Client: The target is a FadR family DNA-binding transcriptional regulator from Brevibacterium.

Target sequence: MTRQEFSPDSAVATNAFEETLAKLLRALSIGTYLVGDKLPPERDLATALRVSRATLRVALQELREAGIVKVSRGRYGGTEVVRLPSEHAPGAAPVSDEELDDALRFRELLEREAARLAAEADMSAEQRRRIDELRRTCADAPLDQYRAYDSRFHIAIAELAGIPSLTRAITENRAQVNAMLDRIPMMAANLDHANDQHHALVDSILNGDAEAAAALAADHARGTETILRGFLEQEGR

Starting minibinder: GRVIYPIIYFEDMDPELAKQLFKVLRLLAEETRESYEKAYEELKKLYKEYEGPYREFVNEYLKEVKQKLQ

Folding the sequences together gives this model.
């Protein structure tokens, strides 16, 4: 039985730049890299994205020219995120109402169970400090960056469950939903409520209250769903 | 059946208030000075006429839109 593998000769060279740029834009949209973060060294980033270093270099240059990243020289230099993009990669959002419905229902299931499992996790002191720090930085995030900070926070909660496939599912799900949510204007009044929910959620996780954590996460996800549906739907549909 | 669209986990927000706030959000999404001005006028009317428990929430929207017009 012959195993199929990627090979350099099978790659579609004309689309490699667009795919690499899409991967970078997706990572930015879900808070993998936030303003002030340094990207991994080019070699490591190319490996993580499964792209050639040459193609990555071209995509990073595009981000540099767009003012999204900057390059610093010297011993402690590197590529730093200085602004988040205002647009999502083509094809990031669900393509149909049925796919959006599915994504929103899956979001609630995923976020509820991730929070339950995080509350049951045997967390180190470092993990406890990090979750609290991510809560605070999300609460203090600039309005136009809030959703990326929010995603980093919730994905970090999912990582505590110790199930890599759950983390990947949440990451993919959030990228899809964020492509729609970023069309809704962010109002500071709405964020106050979300931040209160984040406080309650972290408290329940740190106290090991798995059922409270699950309920709070589900309510939080349902509130986001309610806003998205209300914004997109006409009255009485 | 009655449909209730709470804004960000306000389960008890009445449907007419929620509908008016969604109208404001759709105007803000147009991202023009004209649409911001329309949103501001809608919020001023809503704030004046609304007598329920979310009056301060409406006022926060009003303040925020006013800031965008400056």
């Amino acid at each position: 039985m012959t195993r199929q593998e990627f090979s350099p000769d099978s790659a579609v060279a004309t689309n490699a730049f667009e795919e690499t740029l899409a991967k970078l834009l997706r990572a930015l949209s879900i808070g993998t890299y936030l303003v002030g973060d340094k990207l991994p060294p080019e070699r490591d980033l190319a490996t993580a994205l499964r792209v050639s270093r040459a193609t990555l270099r071209v995509a990073l240059q595009e981000l540099r020219e767009a003012g999204i990243v900057k390059v610093s020289r010297g011993r402690y230099g590197g590529t730093e995120v200085v602004r988040l993009p205002s647009e999502h990669a083509p094809g990031a959002a669900p393509v149909s109402d049925e796919e959006l419905d599915d994504a929103l229902r899956f979001r609630e299931l995923l976020e509820r169970e991730a929070a339950r499992l995080a509350a049951e996790a045997d967390m180190s002191a470092e993990q406890r400090r990090r979750i609290d720090e991510l809560r605070r930085t999300c609460a203090d995030a600039p309005l136009d960056q809030y959703r990326a900070y929010d995603s980093r926070f919730h994905i970090a909660i999912a990582e505590l469950a110790g199930i890599p496939s759950l983390t990947r599912a949440i990451t993919e799900n959030r990228a899809q939903v964020n492509a729609m949510l970023d069309r809704i204007p962010m109002m500071a009044a709405n964020l106050d409520h979300a931040n209160d929910q984040h406080h309650a959620l972290v408290d329940s996780i740190l106290n090991g209250d798995a059922e409270a954590a699950a309920a709070l996460a589900a309510d939080h996800a349902r509130g986001t769903e309610t806003i998205l549906r209300g914004f997109l739907e006409q009255e009485g549909r | 059946g009655r449909v209730i669209y709470p804004i960000i986990y306000f389960e008890d927000m009445d449907p007419e208030l929620a509908k008016q706030l969604f109208k404001v959000l759709r105007l803000l999404a147009e991202e023009t000075r004209e649409s911001y001005e329309k949103a501001y006028e809608e919020l001023k009317k809503l704030y004046k006429e609304y007598e329920g428990p979310y009056r301060e929430f409406v006022n926060e929207y009003l303040k925020e839109v006013k800031q965008k017009l400056q």

Consultant: All structures and outcomes here are computed, not measured, with binding changes judged by how a structure prediction model rates each variant's interface.

Client: What does I7->P do in the binder's opening loop?

Consultant: It is expected to help, and this candidate becomes the template, the design that new swaps build on. I7 rests against the target's I227, whereas proline only grazes the target's H193, and the binder shifts position. Proline restricts the backbone, so the benefit may come from loop shape.

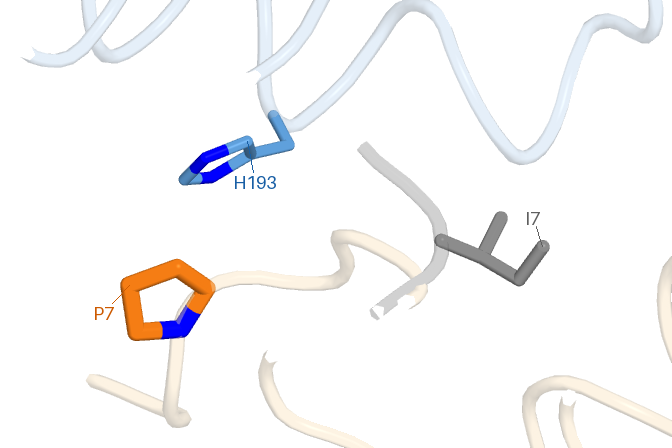
I7->P near H193, with the old binder laid onto the new pose, the old side chain gray, the new one orange and target residues blue. The close-ups each come from a single predicted structure, whose polar contacts are dashed; a bond that most other predictions lack is treated as absent in the text.

Client: And P7->Q at the same position?

Consultant: It ranks higher and becomes the template. The pose moves again, and proline's faint contact gives way to hydrogen bonds from Q7's backbone to the target's H193 and from its side chain to D219. The binder's Y5 also settles against D192 and H193, and its P6 backbone bonds to H193. The gain may belong to this whole rearrangement.

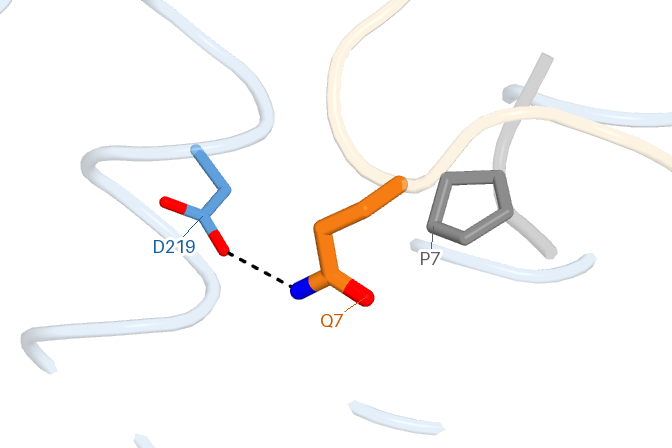
P7->Q near the target's D219, with the old binder laid onto the new pose.

Client: What about Y9->G + E11->R, further along the loop?

Consultant: The pair is expected to help, so both swaps carry forward. Glycine gives up tyrosine's packing on the target's N190, H193 and I227, only brushing H193. E11 lies against the target's R222 and T226 and hydrogen-bonds to the latter; arginine packs along R222, G223 and T226 and forms a salt bridge with D219, despite R222's like charge. The binder's Q7 now packs on D192, H193 and D196, while Y5 and P6 lose their contacts. Neither swap can be credited alone.

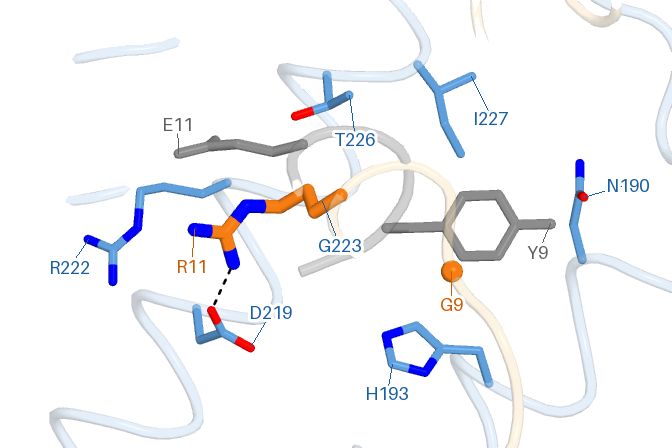
Y9->G + E11->R with the target's N190, H193, D219, R222 and I227.

Client: How does R11->A + L25->Q fare?

Consultant: It ranks far lower, and the model cannot place the binder with confidence. Alanine cannot make R11's salt bridge. L25, in the binder's first helix, sits against the target's M187 and F231, and a polar amide plausibly suits that greasy surface poorly. Either swap could be responsible, and both are dropped.

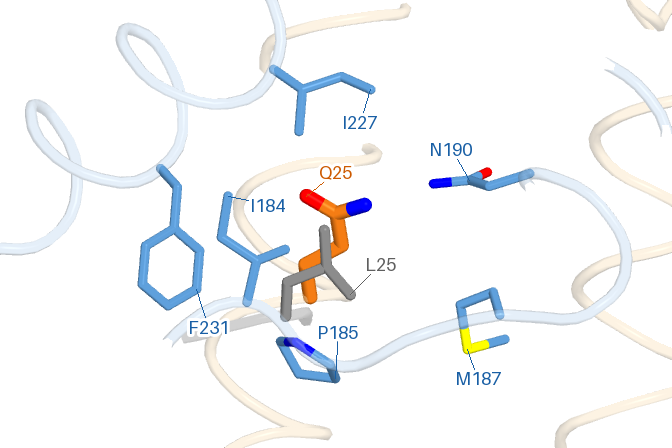
L25->Q with the target's P185, M187, I227 and F231.

Client: Does G1->S, at the binder's N-terminus, matter?

Consultant: The ranking is essentially unchanged, so the template stays. Neither residue has a lasting contact with the target. The binder's Q7 loses its packing on D192 and D196 at no apparent cost.

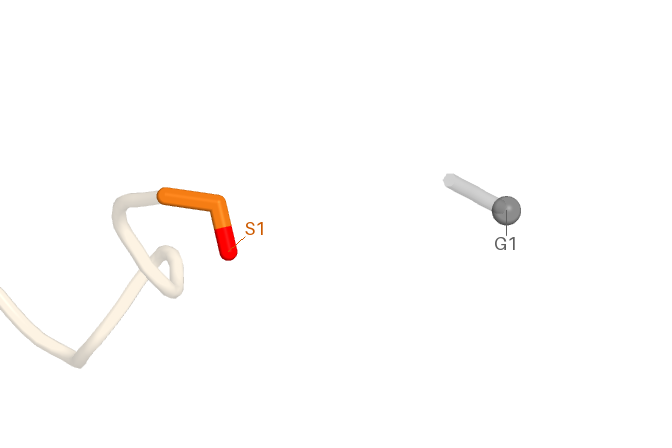
G1->S, with the old binder laid onto the new pose and no target residue close enough to draw.

Client: What if the charge is reversed with R11->E?

Consultant: It ranks about level, and the template keeps arginine. Glutamate loses the bridge to the target's D219 but hydrogen-bonds to H193 and still packs on T226. The binder's Y5 picks up the target's Q197 and L216, while its R2 comes near the like-charged R222. The salt bridge appears dispensable, perhaps because the loop finds other contacts.

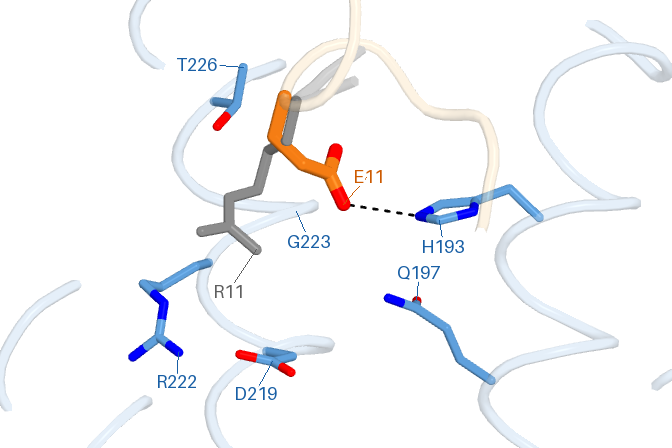
R11->E with the target's H193, D219, R222 and T226.

Client: What comes of F10->Y + E64->R?

Consultant: This is expected to hurt badly, leaving no reliable pose, so the template stands. The binder's F10 packs on the target's I227, where an added hydroxyl might be hard to accommodate. E64, in the third helix, lies against the target's M187 and A188 and hydrogen-bonds to the backbone of A188 and A189. A carboxylate can accept bonds from backbone amides, which arginine cannot. The two possible costs cannot be separated.

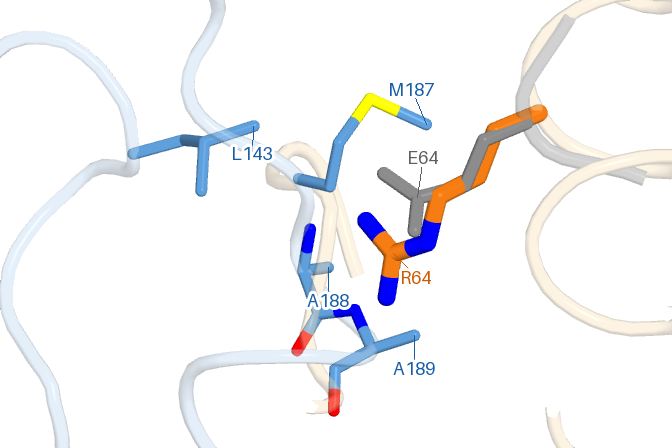
E64->R near the target's M187, A188 and A189, with the variant laid onto the earlier design's pose.

Client: And R11->Q + L25->F?

Consultant: The candidate ranks far lower and is set aside, again without a dependable pose. Glutamine removes the charge that pairs with the target's D219, and phenylalanine brings a rigid ring to leucine's place against M187 and F231. Since glutamate is tolerated at binder position 11, I suspect position 25, though that is an inference.

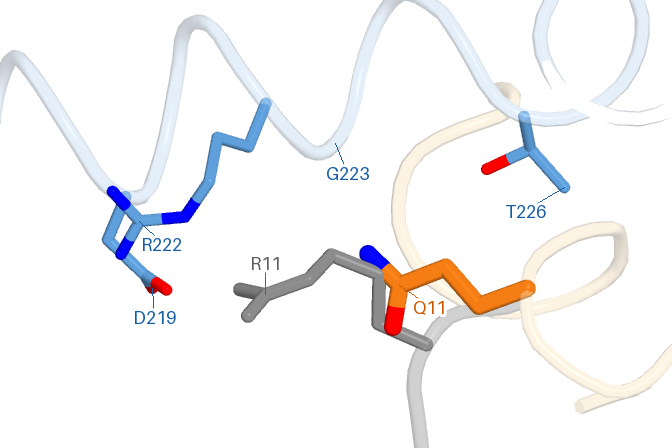
R11->Q with the target's D219, R222, G223 and T226.

Client: Where does Q7->Y + E60->V land?

Consultant: It ranks lower, so neither swap is kept. Tyrosine retains the backbone bond to the target's H193 and the packing on D192, but loses glutamine's packing on H193 and D196. In the third helix, valine rests on the target's A189, which E60 hardly reaches. The ring may fit the polar patch poorly, or valine, a weak helix former, may unsettle its helix.

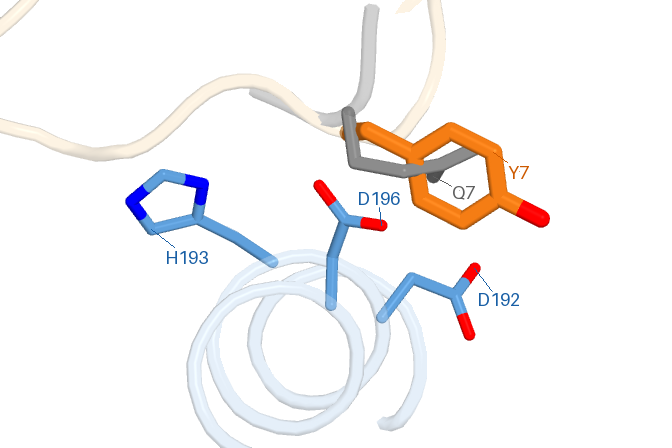
Q7->Y with the target's D192, H193 and D196.

Client: What about P53->A + N59->R in the binder's third helix?

Consultant: Together they are expected to help, and this becomes the template. Neither position holds a steady target contact before or after. Elsewhere, the binder's F10 gains the target's N190 and Q7 lets go of D196, which hardly explains the result. Alanine and arginine generally favor helices more than proline and asparagine do, so a steadier helix is one possibility.

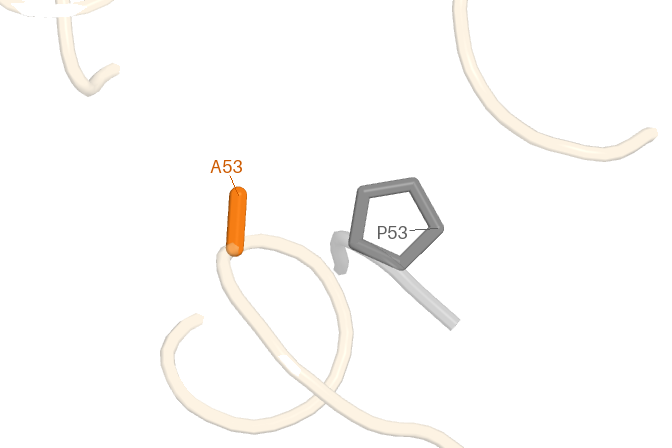
P53->A, with no target residue close enough to draw.

Client: Does L62->M in that helix change anything?

Consultant: No real difference is predicted, and leucine stays. One hydrophobic side chain replaces another of similar size, and neither engages the target consistently.

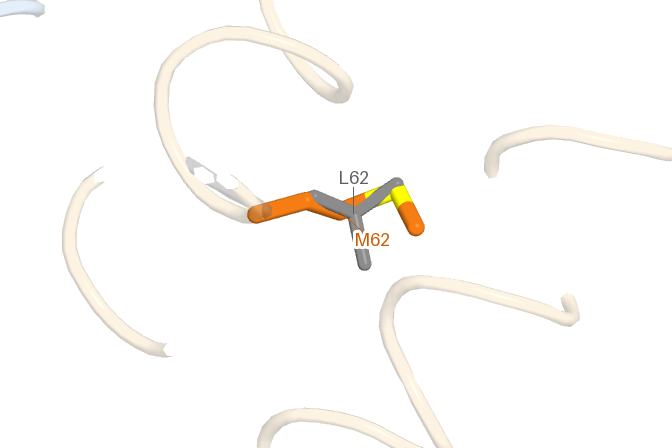
L62->M, with no target residue near enough to show.

Client: How about F10->M + F22->T?

Consultant: A large drop in ranking rules it out as a template. Methionine keeps the target's I227 but loses N190. In the first helix, F22 spans the target's I227, G230 and F231, while threonine reaches only F231. The binder's R26 also loses its salt bridge to E233 and its bond to G230's backbone, gaining contact with Q234. Thinner cover over this hydrophobic patch is a likely cause, though the blame cannot be divided.

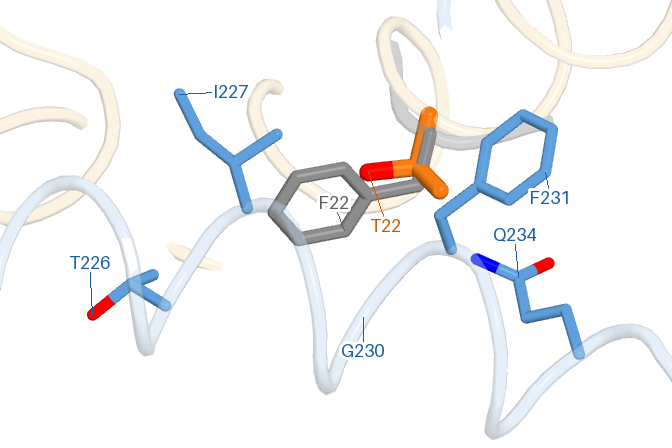
F22->T with the target's I227, G230, F231 and Q234.

Client: And A18->R + E42->I?

Consultant: That is expected to hurt, and the template is retained. In the first helix, A18 has no regular target contact, and arginine just skims the target's T226. Position 42, in the second helix, has none with either residue. The binder's Q7 even regains D196, so the contacts do not account for the decline.

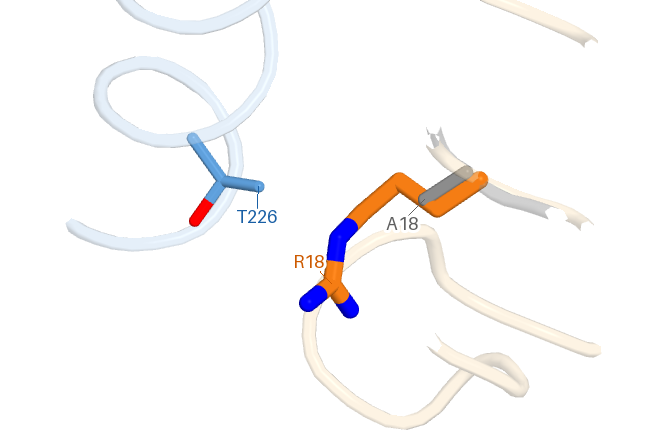
A18->R beside the target's T226.

Client: What does Q7->P do on this template?

Consultant: It ranks about the same, so glutamine remains. Proline packs on the target's D192 and H193, as glutamine does, and adds D196. Glutamine's earlier advantage seems to depend on the surrounding sequence and pose.

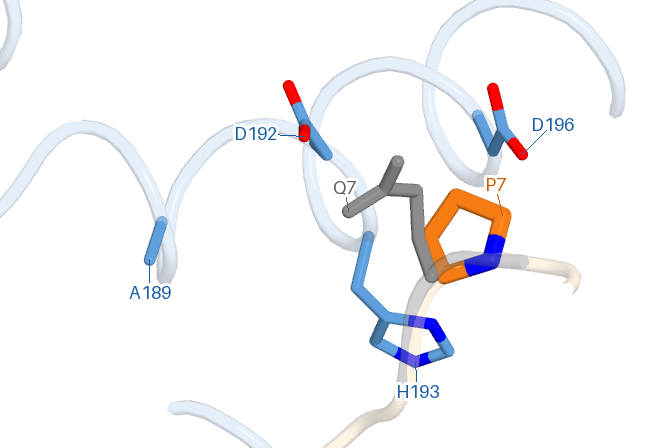
Q7->P with the target's D192, H193 and D196.

Client: What is the prediction for L25->F + F57->L?

Consultant: It ranks lower and is not adopted. F25 keeps the target's M187 and F231 and adds P185. In the third helix, leucine scarcely reaches the target's A189, on which F57 rests, and the binder's F10 loses N190. Both candidates with F25 fall behind, hinting that extra bulk fits poorly there, but each carries another swap.

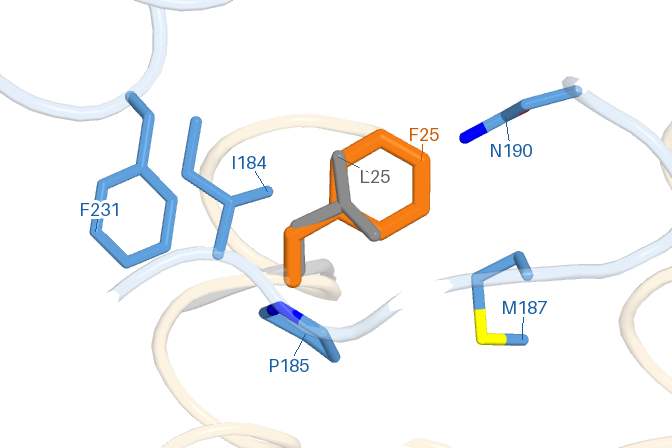
L25->F with the target's P185, M187 and F231.

Client: And Q7->P + A18->R?

Consultant: The pair is expected to make little difference, leaving the template in place. Proline again adds the target's D196 to glutamine's D192 and H193, and arginine lightly meets T226, which alanine does not. With R18 tolerated here, E42->I looks the likelier cause of the earlier decline.

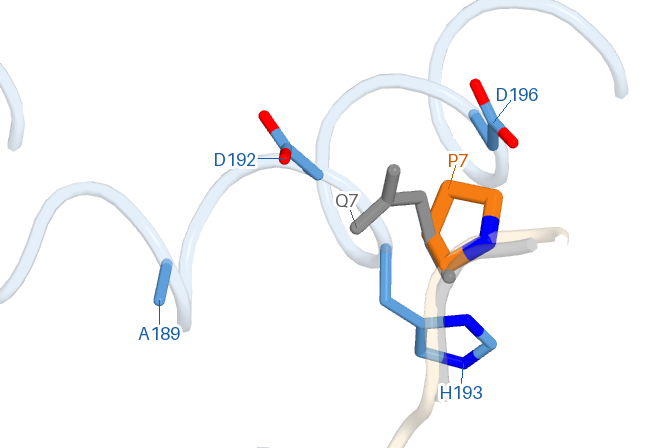
Q7->P with the target's A189, D192, H193 and D196.

Client: Which design is best overall?

Consultant: The template carrying I7->Q + Y9->G + E11->R + P53->A + N59->R. It ranks far higher than the start, with a confidently predicted interface.

Final sequence: GRVIYPQIGFRDMDPELAKQLFKVLRLLAEETRESYEKAYEELKKLYKEYEGAYREFVREYLKEVKQKLQ

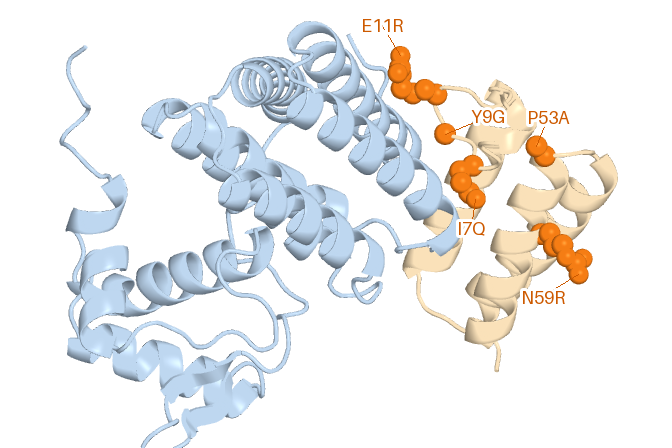
The final complex, with the target pale blue, the binder pale orange and side chains that differ from the start as orange spheres.

Client: So what does this target want from a binder?

Consultant: The predictions favor hydrophobic cover over the target's P185, M187, I227 and F231, supplied by the binder's aromatic F10 and F22 and aliphatic L25, L28 and A29. At the edge, the binder's positive R26 pairs with E233. Along the target's M187 to N190, they favor the binder's F57 ring on A189, Y61 hydrogen-bonding to N190, and acidic E64 bonding to the backbone. L28, A29, R26 and Y61 are never swapped, so their case rests on modelled contacts alone.

The binder's loop has more freedom. Glutamine or proline serves at position 7 against the target's D192 and H193, and arginine or glutamate at 11 beside T226, both alongside glycine at 9. Helix-friendly residues at 53 and 59 are favored as a pair.

The predictions argue against shrinking F22 or F57, altering F10, making L25 polar or bulkier, and reversing E64's charge, and also against the pair of tyrosine at 7 and valine at 60, and perhaps isoleucine at 42. All these warnings come from paired swaps, so each is less certain for a position on its own.